# Antibody Fv variants against a Rhizobium RelE/StbE toxin

Target, a RelE/StbE family addiction module toxin from Rhizobium: MKLLWSAKAASDRKRAIQFIADKNVGAAIGQLDEIERQTDFLIDQPEIGRPGRIDGTRELVISRTSLIVIYRVRQKLKQVEILRLVHGAQKWPPKS

Starting Fv: VH: QVQLVQSGAEVKKPGASVKVSCKASGYEFTVYRMNWVRQAPRQGLEWMGKIYPLVGLARYAQKFKDRVTMTRDTSTSTVYMELSSLRSEDTAVYYCARQERFPSEYAPLYWGQGTLVTVSS VL: DIVMTQTPLSLSVTPGQPASISCRSSESLVYKNGTNLLYWYLHKPGQPPQLLIYLFSKRASGVPDRFSGSGSGTDFTLKISRVEAEDVGVYYCMQTMGETYTFGGGTKVEIK

The site was a largely helical surface of the target, with a hydrophobic patch around Ile29 and Leu32 and an acidic stretch of Asp33, Glu36, Asp40 and Asp44. The heavy chain covered both, while light-chain CDR-L1 met target Arg37 and Phe41. Numbering is sequential along each chain and follows no antibody scheme. All structures and outcomes here were predicted rather than measured, and real binding may differ.

## Light-chain E99F

E99F left predicted affinity about unchanged. In CDR-L3, Glu99 had only grazed target Gly26 and Gly30, whereas phenylalanine rested against Gly30. That small contact brought no evident benefit, and the starting Fv remained the working design.

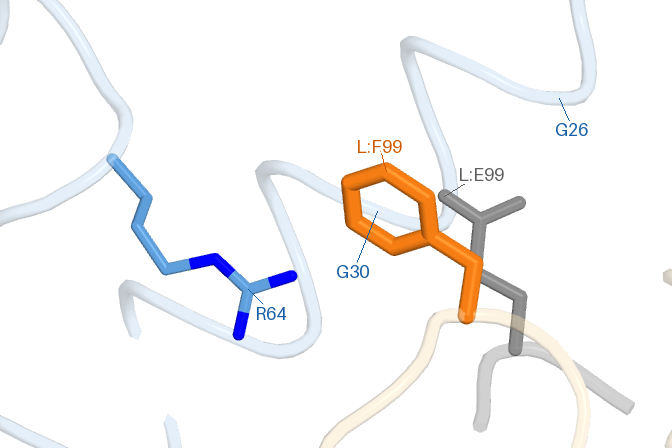
Light-chain E99F near target Gly26, Gly30 and Arg64, with the old side chain gray, the new one orange and target residues blue. Each close-up shows one of several predicted models, with close polar atoms joined by dashes; the text counts only contacts that most of the models share.

## Heavy-chain R101F

Once R101F was in the sequence, predicted affinity was lower. Arg101 in CDR-H3 had lain against target Glu36 and formed a salt bridge with Asp40. The variant could not be placed reliably, but losing a positive charge beside two carboxylates was a plausible cause.

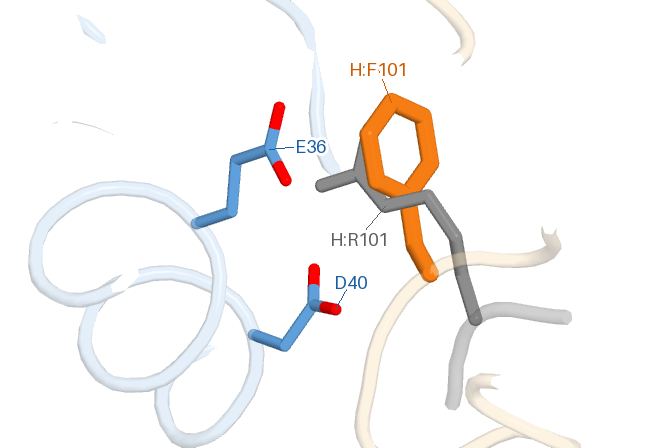
Heavy-chain R101F with target Glu36 and Asp40.

## Heavy-chain Y106E

The Y106E variant was predicted to bind far more tightly than the working design. Tyr106 in CDR-H3 had packed against target Arg37 and hydrogen-bonded to it. Glutamate formed a salt bridge instead, suggesting that this arginine was better served by an opposite charge. Heavy-chain Phe102 and Pro103 also gained packing against target Phe41 and Ile43, respectively, while light-chain Thr96 lost its backbone hydrogen bond to Arg37. Y106E was carried forward.

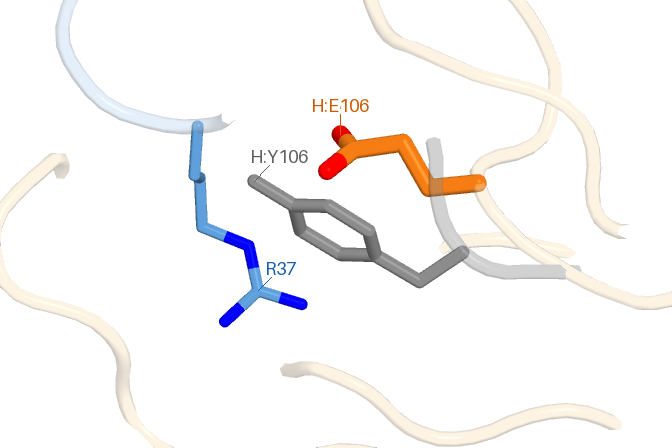
Heavy-chain Y106E with target Arg37.

## Heavy-chain R101G

On this prediction, R101G made binding much weaker. With no side chain, glycine lost the salt bridge to target Asp40 and scarcely reached Glu36. Contacts shifted elsewhere, including a new salt bridge from light-chain Lys58 to target Asp44, but did not compensate.

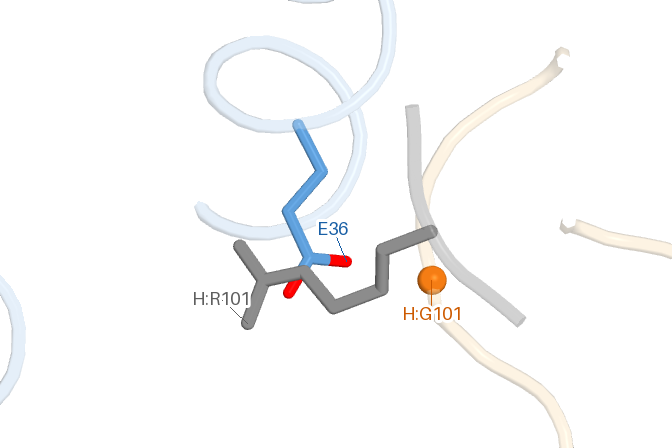
Heavy-chain R101G near target Glu36, with the old binder laid onto the new pose.

## Light-chain T96W

T96W yielded a looser predicted binder. Both threonine and tryptophan at this CDR-L3 position only brushed target Arg37. Light-chain Tyr31 gained a hydrogen bond to Arg37, but it and light-chain Asn33 lost their packing against target Phe41, so the bulky ring may have disturbed CDR-L1.

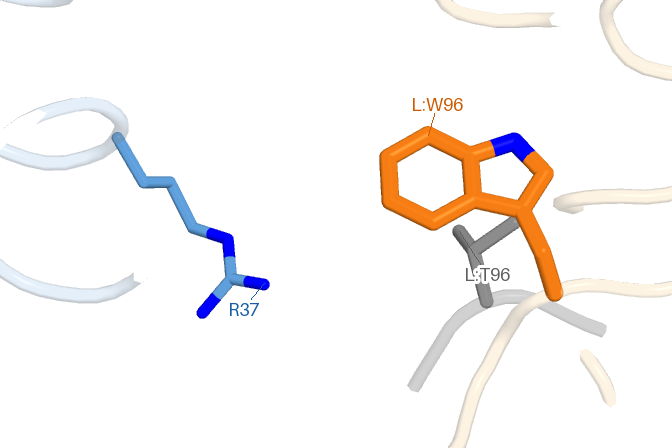
Light-chain T96W with target Arg37.

## Heavy-chain A58T

A58T sharply lowered predicted affinity. Ala58 in CDR-H2 had made glancing contact with target Val25 and Ile29, and threonine made no lasting contact. So small a change in contacts did not explain the size of the loss.

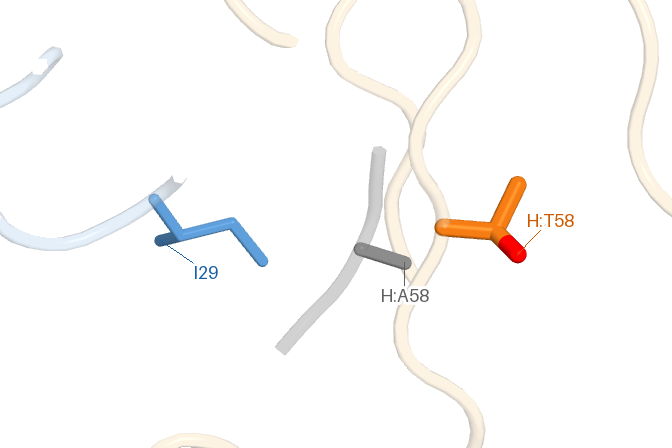
Heavy-chain A58T with target Ile29.

## Heavy-chain F102D

With F102D in place, computed affinity was lower. Phe102 in CDR-H3 had covered target Asp40, Phe41 and Asp44, whereas aspartate only skimmed Ile43. Removing a broad ring and bringing negative charge toward an acidic surface probably both hurt.

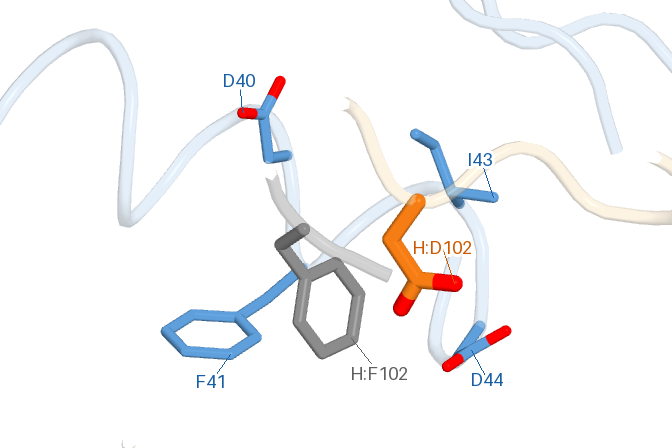
Heavy-chain F102D with target Asp40, Phe41, Ile43 and Asp44.

## Heavy-chain Y52F

The Y52F variant was predicted to bind about as tightly as the working design. The CDR-H2 ring still packed against target Ile29, Leu32 and Asp33, but its hydrogen bond to Asp33 went with the hydroxyl. Either that bond mattered little, or new contacts to target Arg37 from heavy-chain Glu106 and light-chain Thr96 offset it. Tyrosine was kept.

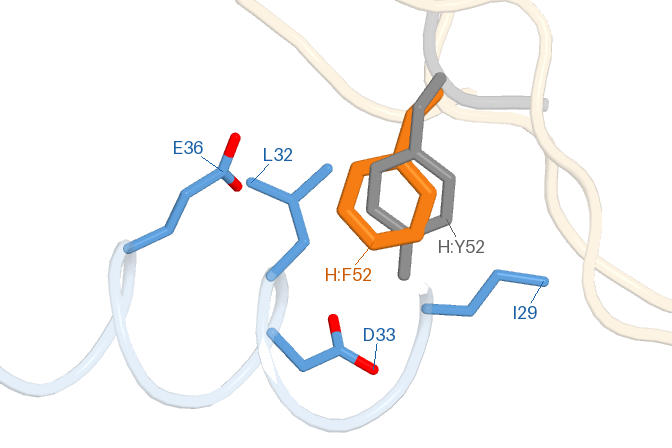
Heavy-chain Y52F with target Ile29, Leu32, Asp33 and Glu36.

## Heavy-chain R101K

In the model, R101K made binding much weaker. No dependable pose emerged to show what became of the contacts with target Glu36 and Asp40. Lysine preserved the charge, so the position appeared also to need arginine's reach or its flat guanidinium group, which can donate hydrogen bonds across a wider span.

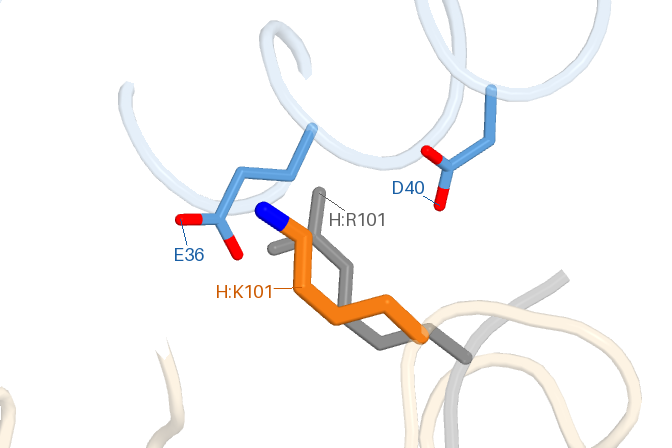
Heavy-chain R101K with target Glu36 and Asp40.

## Heavy-chain P103V

P103V gave a binder expected to hold the target more loosely. Pro103 in CDR-H3 had sat against target Ile43, while valine made only faint contact with Asp40 and Phe41. Heavy-chain Phe102 lost its packing against target Asp44, and heavy-chain Arg59 its hydrogen bond to the target Gly26 backbone. Proline's rigidity may have helped shape the loop.

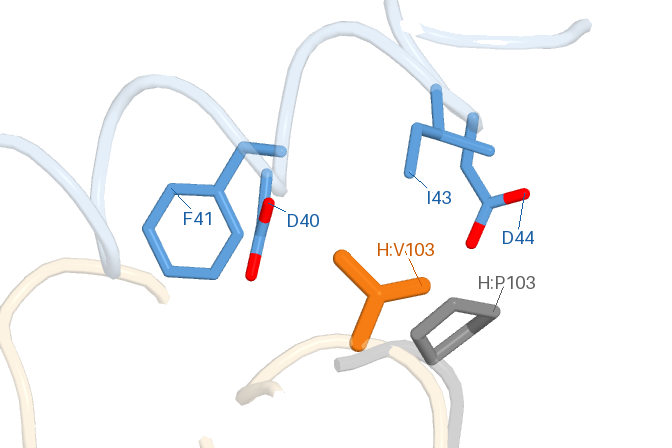
Heavy-chain P103V with target Asp40, Phe41, Ile43 and Asp44.

## Light-chain Y31K

Y31K lowered predicted affinity. Tyr31 in CDR-L1 had hydrogen-bonded to target Glu34 and packed against Arg37 and Phe41. Lysine gave up those contacts and put a positive charge near Arg37, which probably repelled it. The salt bridge from heavy-chain Glu106 to Arg37 also disappeared.

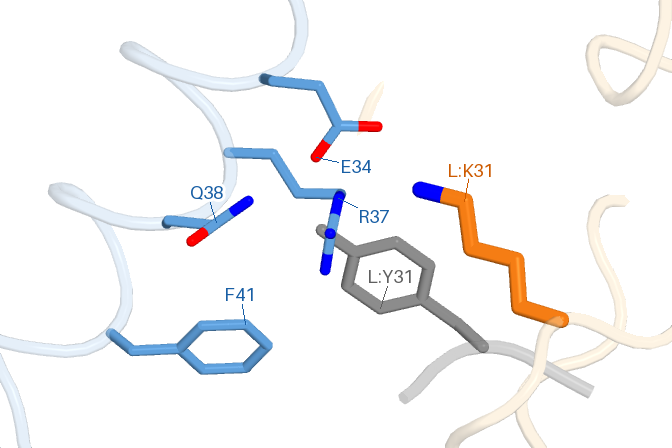
Light-chain Y31K with target Glu34, Arg37, Gln38 and Phe41.

## Heavy-chain R101N

Once R101N was introduced, expected affinity was far lower. The variant's placement was uncertain, but short, neutral asparagine was unlikely to replace arginine against target Glu36 and Asp40. Like phenylalanine, glycine and lysine, it pointed to a need for both charge and shape here.

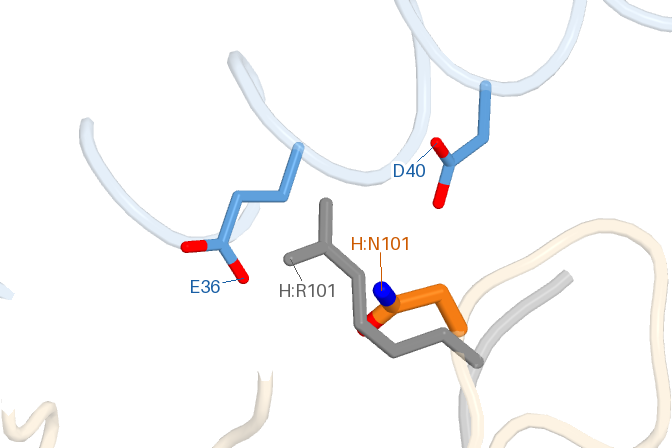
Heavy-chain R101N with target Glu36 and Asp40.

## Heavy-chain Y52W

The Y52W variant was predicted to bind far less tightly than the working design. Its contacts could not be modelled reliably. Since tyrosine and phenylalanine both fitted against target Ile29, Leu32 and Asp33, the larger indole may have exceeded the available space.

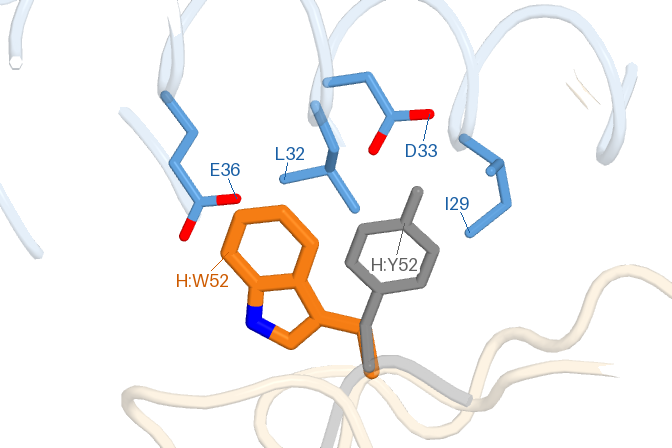
Heavy-chain Y52W with target Ile29, Leu32, Asp33 and Glu36.

## Heavy-chain V55F and S104Y

On this prediction, V55F and S104Y together made binding much stronger. Val55 in CDR-H2 had packed only against target Ile17. Phenylalanine also reached Arg13, Lys14 and Leu32, plausibly burying more nonpolar surface. Neither serine nor tyrosine at CDR-H3 position 104 held a contact with the target.

Nearby, heavy-chain Phe102 gained a backbone hydrogen bond to target Asp40 and shifted its packing from Phe41 to Ile43, which heavy-chain Pro103 no longer packed against. Neither edit was tested alone, so their contributions could not be separated. Both were carried forward.

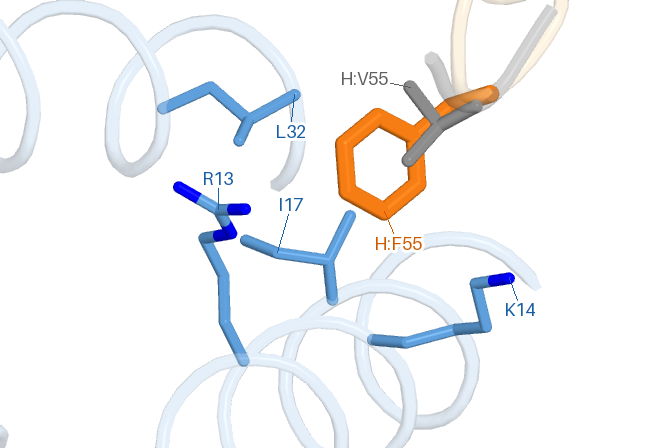
Heavy-chain V55F with target Arg13, Lys14, Ile17 and Leu32.

## Heavy-chain F102I and light-chain Y31T

F102I with Y31T yielded a far looser predicted binder. Heavy-chain Ile102 still packed against target Asp40 but lost the backbone hydrogen bond to it, along with the packing against Ile43 and Asp44. Light-chain Thr31 retained none of tyrosine's contacts with target Glu34, Arg37, Gln38 and Phe41. Both edits replaced an aromatic ring with a smaller branched side chain, and either could have driven the loss.

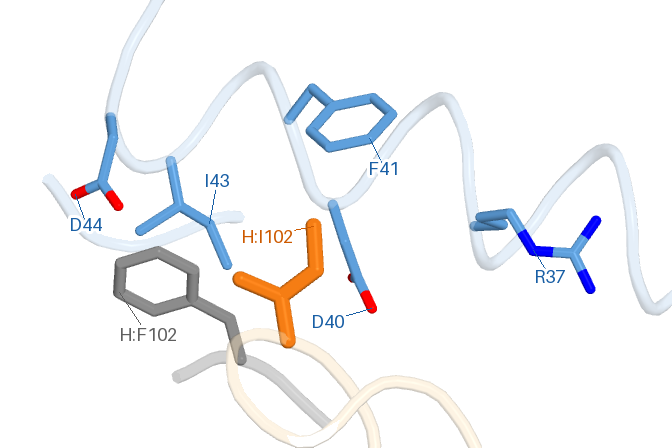
Heavy-chain F102I with target Arg37, Asp40, Phe41, Ile43 and Asp44.

## Heavy-chain R59Y and light-chain L37R

Together, R59Y and L37R greatly lowered predicted affinity. Arg59 in CDR-H2 had hydrogen-bonded to the target Gly26 backbone and lain against Ile29, while Leu37 in CDR-L1 had just reached target Arg37. The variant had no trustworthy pose. Removing heavy-chain Arg59 or adding positive charge near target Arg37 could each have been responsible.

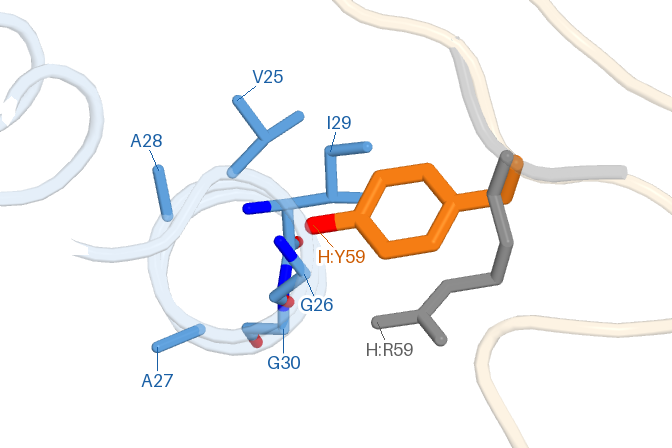
Heavy-chain R59Y near target Val25 through Gly30, with the variant laid onto the earlier design's pose.

## Heavy-chain P108L

With P108L in the sequence, predicted affinity was higher. Neither residue at this CDR-H3 position made a stable contact with the target. Elsewhere, heavy-chain Arg59 gained packing against target Gly26, and heavy-chain Phe55 lost it against target Lys14. These shifts did not clearly explain the gain, which may have come through loop conformation. P108L was carried forward.

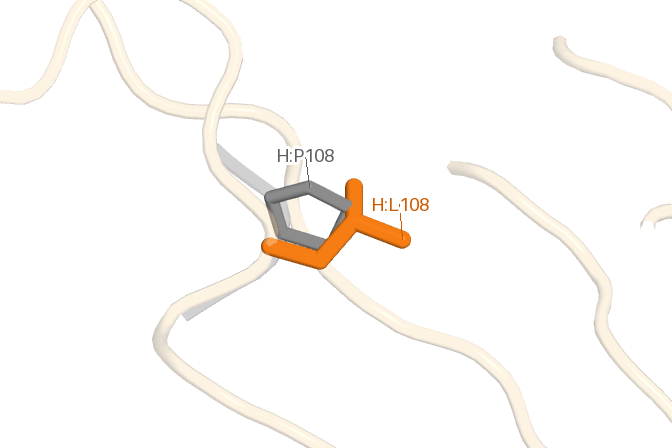
Heavy-chain P108L, with no target residue close enough to be drawn.

## The final design

The best design combined heavy-chain V55F, S104Y, Y106E and P108L with the original light chain. It was predicted to bind far better than the starting Fv, and its interface was modelled with confidence.

Final Fv: VH: QVQLVQSGAEVKKPGASVKVSCKASGYEFTVYRMNWVRQAPRQGLEWMGKIYPLFGLARYAQKFKDRVTMTRDTSTSTVYMELSSLRSEDTAVYYCARQERFPYEEALLYWGQGTLVTVSS VL: DIVMTQTPLSLSVTPGQPASISCRSSESLVYKNGTNLLYWYLHKPGQPPQLLIYLFSKRASGVPDRFSGSGSGTDFTLKISRVEAEDVGVYYCMQTMGETYTFGGGTKVEIK

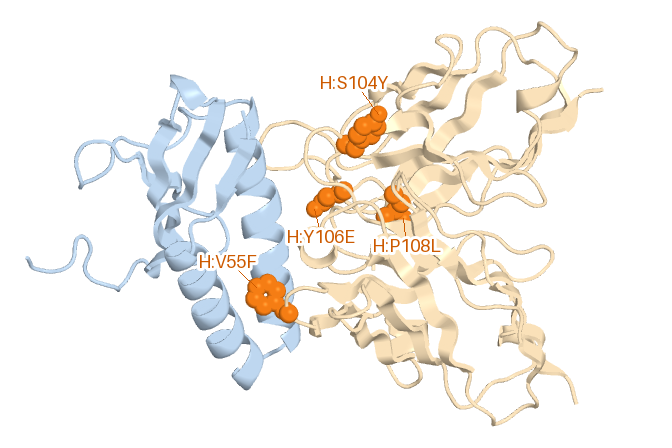
The whole final complex, with the target pale blue, the binder pale orange and side chains that differ from the start as orange spheres.

## What this target wants from a binder

The predictions favored matched charges along the target helix. Heavy-chain Arg33 and Lys50, neither of which was varied, paired with target Asp33, and heavy-chain Arg101 paired with target Glu36 and Asp40. No replacement tried for Arg101 served as well, even lysine. Opposite target Arg37, glutamate was strongly favored over tyrosine at heavy-chain 106.

They also favored aromatic rings around those charges: tyrosine or phenylalanine at heavy-chain 52 against target Ile29 and Leu32, phenylalanine at heavy-chain 102 over target Asp40, Ile43 and Asp44, and tyrosine at light-chain 31 against target Glu34, Arg37 and Phe41. Heavy-chain Phe55, which covered target Arg13, Ile17 and Leu32, was favored as a pair with heavy-chain Tyr104. Within CDR-H3, proline was preferred at 103 and leucine at 108, possibly for loop shape.

The predictions argued against lysine at light-chain 31 beside target Arg37, aspartate at heavy-chain 102 beside the acidic stretch, and shrinking both of those aromatic residues together. They also disfavored heavy-chain R59Y combined with light-chain L37R, and the added bulk of tryptophan at heavy-chain 52 or light-chain 96, or threonine at heavy-chain 58.